# Designing a minibinder against the UPF0758 protein Pcar_0065

A methionine on a helix of the target, the UPF0758 protein Pcar_0065 from Syntrophotalea carbinolica, gives this site its character. Its flexible, sulfur-containing side chain belongs to a nonpolar patch of leucine, valine and phenylalanine, with arginines and glutamates close by.

Target sequence: MPAIKDWPEDERPREKLLHRGAEALSDAELLALILRSGDAASGHSALDQGRLLIQQFDTLRQMATATTSELQAIKGIGPAKAAELQAVFELARRFGRNPLRPGDRYTSPQAVFAHFHERLRDHKRERFIALLLDSKNRLLREVGISEGSLTASIVHPRDVFAPVVRESAAAVLFVHNHPSGDPSPSREDLDITQRLREVGELMGVRVLDHIIIGDEGYVSLADRGVL

Starting binder sequence: MSPYLRRIMRVLLEFFELDKGNLTRAQFEELERQMKEIYNIYRRLNGDPKELMLMIDAYQVVKWVADQILAEQARAAQ

Structure prediction before any mutation:
Amino acid sequence: MPAIKDWPEDERPREKLLHRGAEALSDAELLALILRSGDAASGHSALDQGRLLIQQFDTLRQMATATTSELQAIKGIGPAKAAELQAVFELARRFGRNPLRPGDRYTSPQAVFAHFHERLRDHKRERFIALLLDSKNRLLREVGISEGSLTASIVHPRDVFAPVVRESAAAVLFVHNHPSGDPSPSREDLDITQRLREVGELMGVRVLDHIIIGDEGYVSLADRGVL
Amino acid sequence: MSPYLRRIMRVLLEFFELDKGNLTRAQFEELERQMKEIYNIYRRLNGDPKELMLMIDAYQVVKWVADQILAEQARAAQ
Repeated sequence: MPAIKDWPEDERPREKLLHRGAEALSDAELLALILRSGDAASGHSALDQGRLLIQQFDTLRQMATATTSELQAIKGIGPAKAAELQAVFELARRFGRNPLRPGDRYTSPQAVFAHFHERLRDHKRERFIALLLDSKNRLLREVGISEGSLTASIVHPRDVFAPVVRESAAAVLFVHNHPSGDPSPSREDLDITQRLREVGELMGVRVLDHIIIGDEGYVSLADRGVL
Repeated sequence: MSPYLRRIMRVLLEFFELDKGNLTRAQFEELERQMKEIYNIYRRLNGDPKELMLMIDAYQVVKWVADQILAEQARAAQ
């Protein structure tokens, strides 16, 4: 077979994307497109810089939480490149937003997870949130019940149900995160959920669900048959 | 559910049905008296500890809400 001009060197990230689609690119190749140029002082290509970023930050998710200073610790990443990376990650967060506003109807645990996923999963402390609902399962109000406590944080029925009574809510739904990233319920999660359900029954308030947010997904205690 | 816990539920329904904008100290004190009386009777009868704790939980909610409403009314009347 006659030799035809070699193309392997011309599989640069831009050309690869144009010929084979974005799905064909590695994370380092995608980062190289964002960075556009290498660093003459170090001799690193943009692709080399993309690989260094991945090495330093393990995952895109951790890279997305990095400060401007942390990004600039990578050789050849100056203020302009750090800003470009942060802008891309901010656009990605905005693209992934799933608003939950007063008046919106509760339809599924998936919708609640979609809204809270980015807000809660990277928190170092547990946050316990109550969503107050009317008789048609429309959101009246989101209420932060506790924050900054250790994983064994105290959630008292008074703190949950006083706002429920004041807003005349017909139902309530709970959301909290596990800083570990594992959404599996603890014994304390199960105990407090049962206690809150029982108080809700006395108050004529339905406890619809308790949704635990992790890094990659959620657990619905209603789907688990706890509620 | 014991009959005592059901009585607490009825007292709570009365509280929810009150026009909270016109809640009086006397109305709350009567509800408070009823809740405490039911609790004390059930406790003396060696009532279920879980139900006794639920009665305390419910009382704490009602007390806190009533105190806030009455304080707000006092400020608005000044």

The 78-residue binder meets the target with its first and third helices. Helix 1 lies against target V165, L202 and the methionine, M203. Helix 3 shares the patch and also reaches the target's charged R158, R166, R195 and E198.

All structures here are predictions, and the outcomes are computed from their interfaces rather than measured. Each mutant is made from the best design so far, called the reference, and compared with it.

Mutant 1. D57G/E72F replaces two acidic residues on helix 3. Binder D57 rests against target P157 and V199 and forms a salt bridge with R195, while binder E72 pairs with target R166. The mutant ranks far worse, and the starting design remains the reference. The model cannot place it reliably, so there are no new contacts to read. Losing the charge pairs is a plausible cause, as is glycine's tendency to loosen a helix, but the two mutations cannot be judged separately.

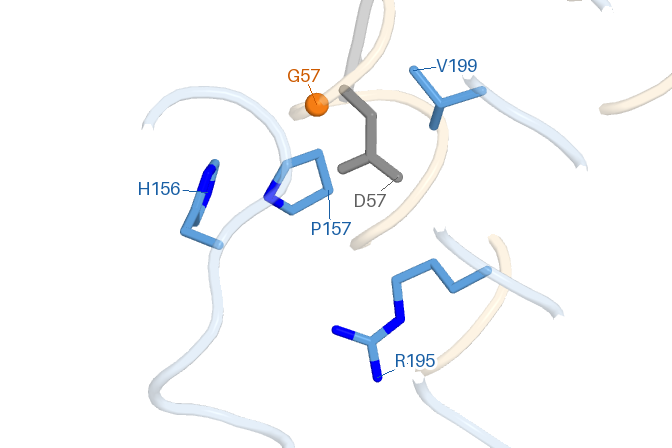
D57G is shown with target H156, P157, R195 and V199, with the old side chain in gray, the new residue in orange and the target's residues in blue. Throughout, dashed lines are the polar contacts of just the one model drawn; some don't hold up in repeat predictions, and the text doesn't count them.

Mutant 2. F16V shrinks a helix 1 side chain that lies against target V165 and M203. Computed binding goes up sharply, and F16V is carried forward. The valine only grazes those same residues, and binder L12 loses its contact with target M203. The contacts alone do not explain the gain. The phenyl ring may be too bulky here, in which case a smaller nonpolar group would let the helices settle more comfortably.

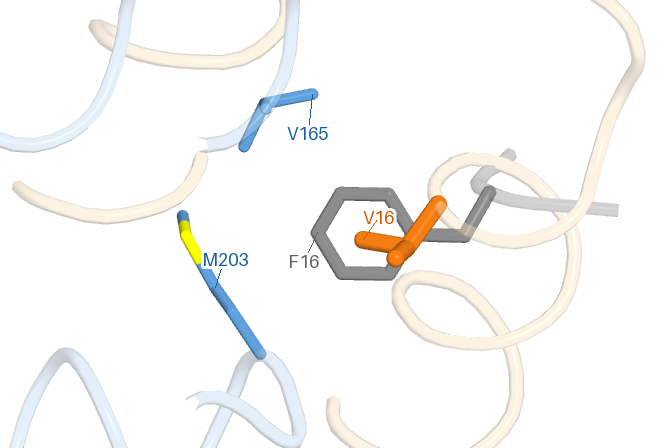
F16V is shown beside target V165 and M203.

Mutant 3. L12I/E72V changes a helix 1 leucine that touches target L202, along with the glutamate paired with target R166. The predicted effect is strongly negative, and neither mutation is kept. Binder I12 reaches both L202 and M203 on the target, but V72 finds no lasting partner, and binder I69 no longer rests on target R166. Both new residues branch at the beta carbon, which helices tend to disfavor, so the cost may lie in helix geometry rather than in the missing charge.

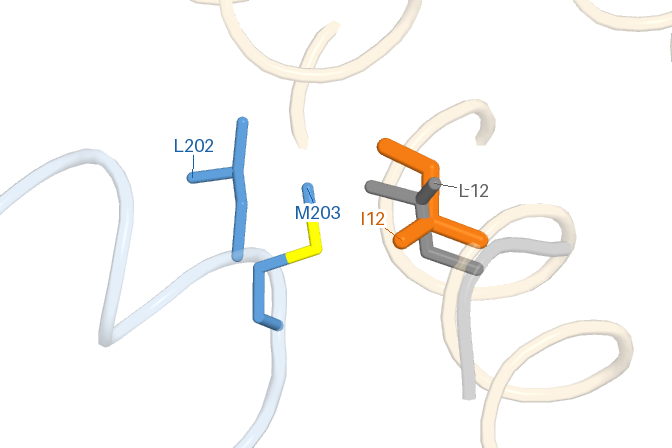
L12I is shown beside target L202 and M203.

Mutant 4. K50R/D57L alters two charged positions on helix 3. Binder K50 forms a salt bridge with target E198, and binder D57 pairs with target R195 while touching P157 and V199. This mutant underperforms badly in silico and is set aside. No dependable binding geometry emerges. Arginine preserves the charge at position 50, whereas leucine leaves target R195 without its acidic partner, so D57L is the likelier cause on chemical grounds.

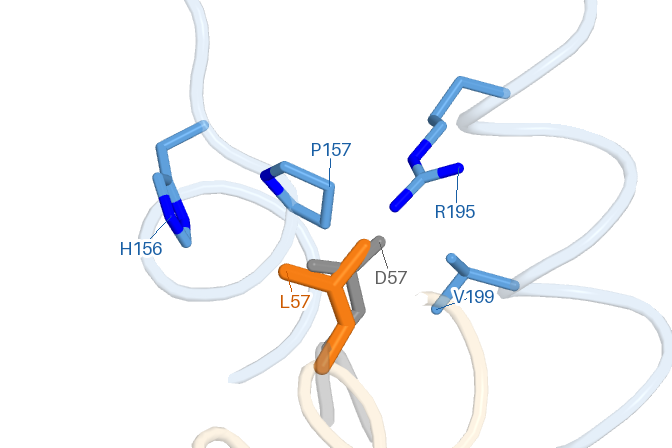
D57L is shown with target H156, P157, R195 and V199, with the mutant laid onto the reference's pose.

Mutant 5. K50R/I69M combines the same replacement opposite target E198 with a change to the helix 3 isoleucine that leans on target R166. The modelled interface deteriorates, so the reference stands. Binder R50 keeps the salt bridge, and M69 still meets target R166. Elsewhere, binder L12 gains contact with target M203 and binder K20 with target V165, while binder V61 loses target R158. These shifts offer no clear explanation, but they show how conservative mutations can have effects across an interface.

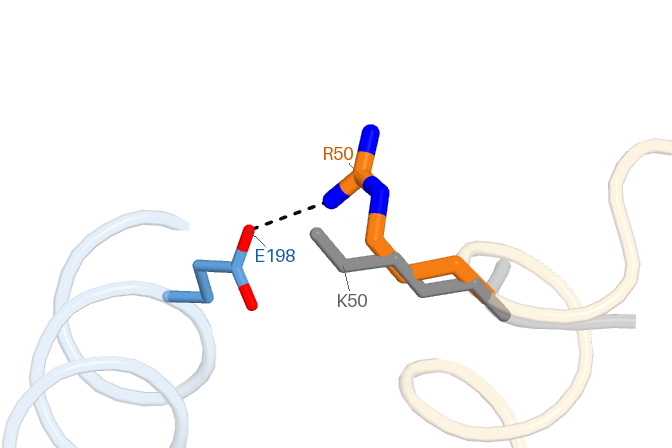
K50R is shown opposite target E198.

Mutant 6. L12I/V61Y changes the leucine beside target L202 and a helix 3 valine nestled among target R158, F161 and M203. Computed binding goes down steeply, and both mutations are dropped. The binder's placement becomes uncertain. A tyrosine ring probably overfills a space suited to valine, although L12I, also present in mutant 3, may share the blame.

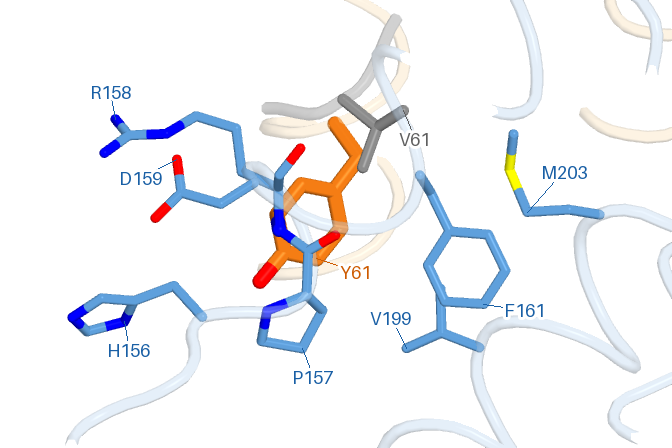
V61Y is shown among target residues including R158, F161, V199 and M203.

Mutant 7. D57W/V61Q replaces the aspartate paired with target R195 and, one helical turn away, the valine touching target R158, F161 and M203. The result ranks far worse than the reference, which is retained. The prediction settles on no trustworthy complex. Either mutation could be responsible, since tryptophan puts a large neutral ring in place of a small acid, and glutamine brings a polar amide to a largely nonpolar surface.

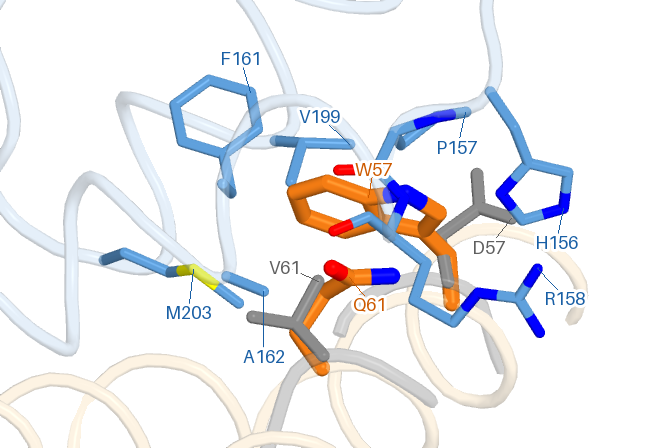
D57W/V61Q is laid onto the reference's pose, near target residues including P157, R158, F161, V199 and M203.

Mutant 8. K50N/Q60F changes the lysine paired with target E198 and a helix 3 glutamine that brushes target H156 and R158. The modelled interface deteriorates severely, and the mutant is discarded. Its contacts are too uncertain to interpret. Asparagine is neutral and may be too short to reach target E198, while phenylalanine may fit poorly beside the polar side chains facing position 60.

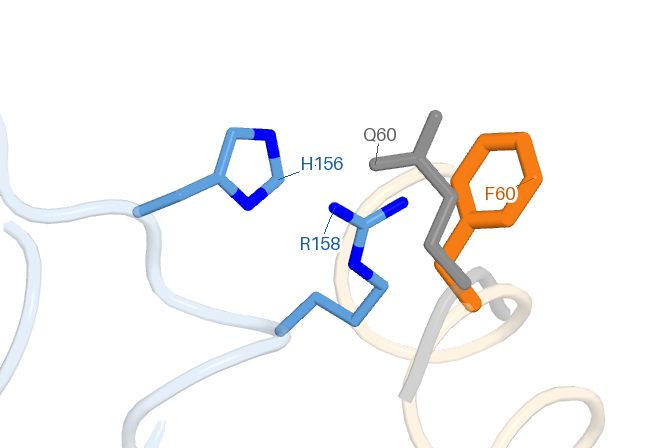
Q60F is shown with target H156 and R158, with the mutant superimposed on the reference's pose.

Mutant 9. D19A/K50H replaces a helix 1 aspartate that has no consistent target contact, together with the lysine opposite target E198. The predicted effect is positive, and both mutations join F16V in the reference. Binder H50 lies against target E198 and hydrogen-bonds to it, while binder A19 lightly touches target V165. Binder L12 also regains target M203, and binder F15 eases away from target V165. Histidine may make a good substitute for the salt bridge, and alanine may steady the helix, but neither can be credited alone.

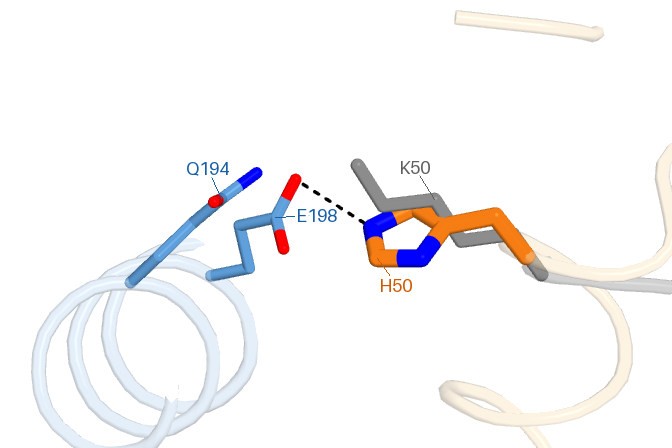
K50H is shown with target Q194 and E198.

Mutant 10. F15D/L54M changes a helix 1 phenylalanine that now only skims target V165 and a helix 3 leucine that rests on target E198. The mutant underperforms by a wide margin in silico, leaving the reference unchanged. The model gives no reliable docked arrangement. Aspartate would put a charge near a nonpolar surface and might disturb the binder's own packing, while flexible methionine may fill the space at position 54 less well than leucine.

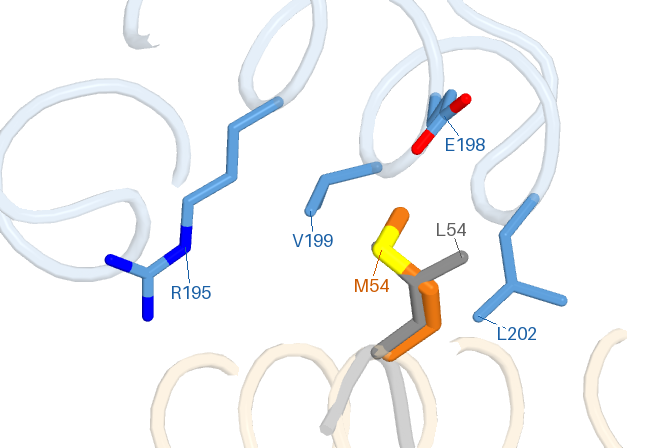
L54M is shown with target R195, E198, V199 and L202.

Mutant 11. L54K/Q60R puts two positive charges on helix 3. In the reference, binder L54 contacts target E198, and binder Q60 now hydrogen-bonds to target H156 and lies along R158. Computed binding goes far down, so neither mutation is adopted. Where this binder sits is unclear. Arginine at position 60 could be repelled by target R158. Lysine might seem a natural partner for target E198, but it would also bring charge close to the target's nonpolar V199 and L202.

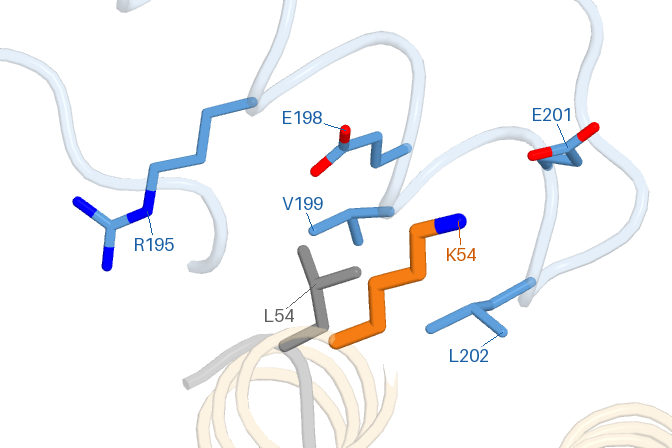
L54K is shown with target R195, E198, V199, E201 and L202.

Mutant 12. L5W/I69D alters a helix 1 leucine touching target L202 and the isoleucine against target R166. It ranks much worse, and the reference holds. No convincing placement is found. Tryptophan may be too large for position 5. Aspartate could in principle pair with arginine, but it favors helices less and gives up the nonpolar surface that isoleucine can lay along the arginine's carbon chain.

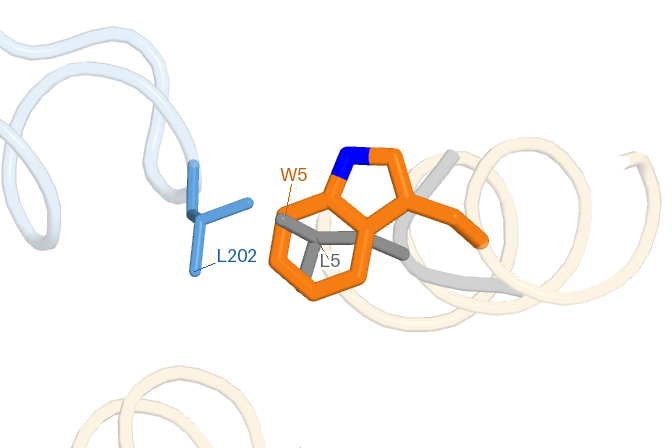
L5W is shown beside target L202.

Mutant 13. L12S/W64L reduces a side chain on each contacting helix. Binder L12 touches target L202 and M203, and binder W64 covers target R158 and A162. This mutant outperforms the reference in silico, and both mutations are carried forward. S12 retains contact with target M203 alone, while L64 reaches the same partners as the tryptophan. As with F16V, less bulk may allow an easier fit, though one mutation could be masking a cost of the other.

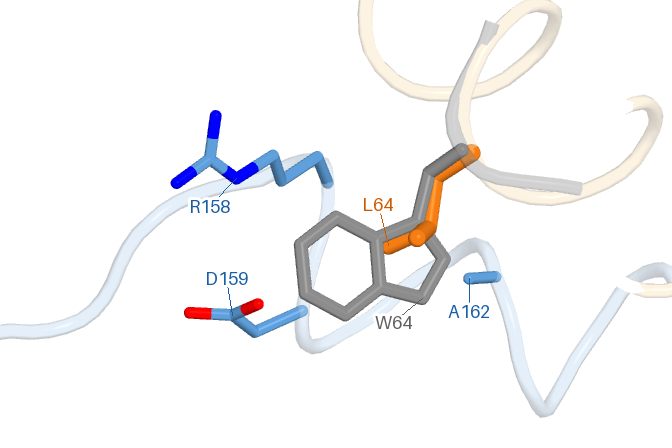
W64L is shown with target R158, D159 and A162.

Mutant 14. E72Q replaces the glutamate that pairs with target R166 by its neutral amide counterpart. Computed binding is essentially unchanged, and the reference keeps E72. The glutamine forms a hydrogen bond to target R166 in place of the salt bridge, suggesting that a negative charge adds little here.

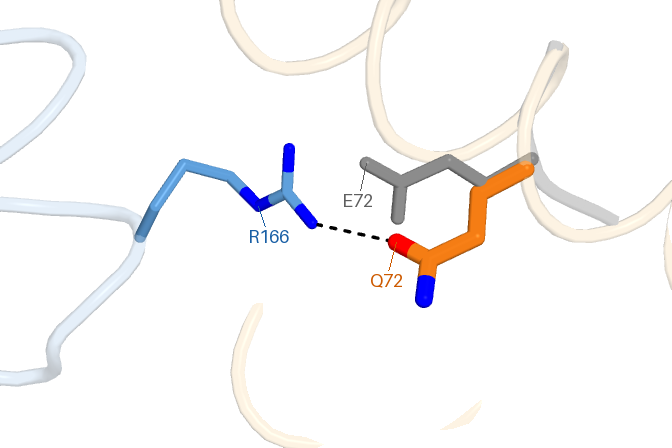
E72Q is shown opposite target R166.

Mutant 15. K20L/E72K changes a helix 1 lysine that grazes target S168 and reverses the charge facing target R166. The mutant ranks about the same, so the reference stays. Binder L20 remains in glancing contact with target S168, and binder K72 sits near the like-charged target R166. Both positions probably lie at the exposed rim, where water screens charges, although opposing effects of the two mutations cannot be excluded.

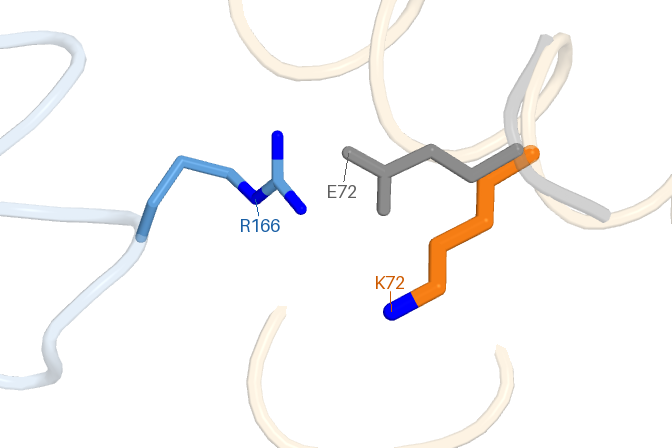
E72K is shown opposite target R166.

The best design in the series is mutant 13, which carries L12S/F16V/D19A/K50H/W64L relative to the start. It ranks far better than the starting design, and its interface is predicted with confidence.

Final binder sequence: MSPYLRRIMRVSLEFVELAKGNLTRAQFEELERQMKEIYNIYRRLNGDPHELMLMIDAYQVVKLVADQILAEQARAAQ

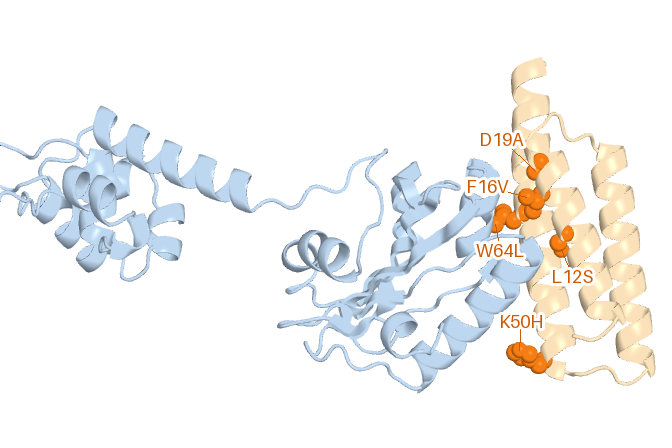
The final complex is shown with the target in pale blue, the binder in pale orange and the side chains that differ from the start as orange spheres.

Against this target, the predictions favor small to medium nonpolar side chains over the hydrophobic patch. On helix 1, binder L5 and M9 cover target L202, while binder L13 and V16, joined by the small polar S12, meet target M203. V16 also rests on target V165 in the final model, and its advantage over phenylalanine is the only gain traced to a single mutation. On helix 3, binder V61 fits against target R158, F161 and M203, with binder L64, V65 and I69 continuing the packing toward target A162 and R166.

Around that patch, the predictions favor aspartate at binder position 57 facing target R195, histidine at 50 and leucine at 54 against target E198, and glutamine at 60 beside target R158. Alanine suits binder position 19, and the charge at 72 appears to matter little.

The predictions argue against removing binder D57, placing large rings at positions 5, 60 or 61, making 61 polar, using isoleucine at 12 or valine at 72, and adding charge at 15, 54, 60 or 69. These cautions come from paired mutations, so each is an inference, with the most consistent support for keeping D57 and a compact nonpolar residue at 61.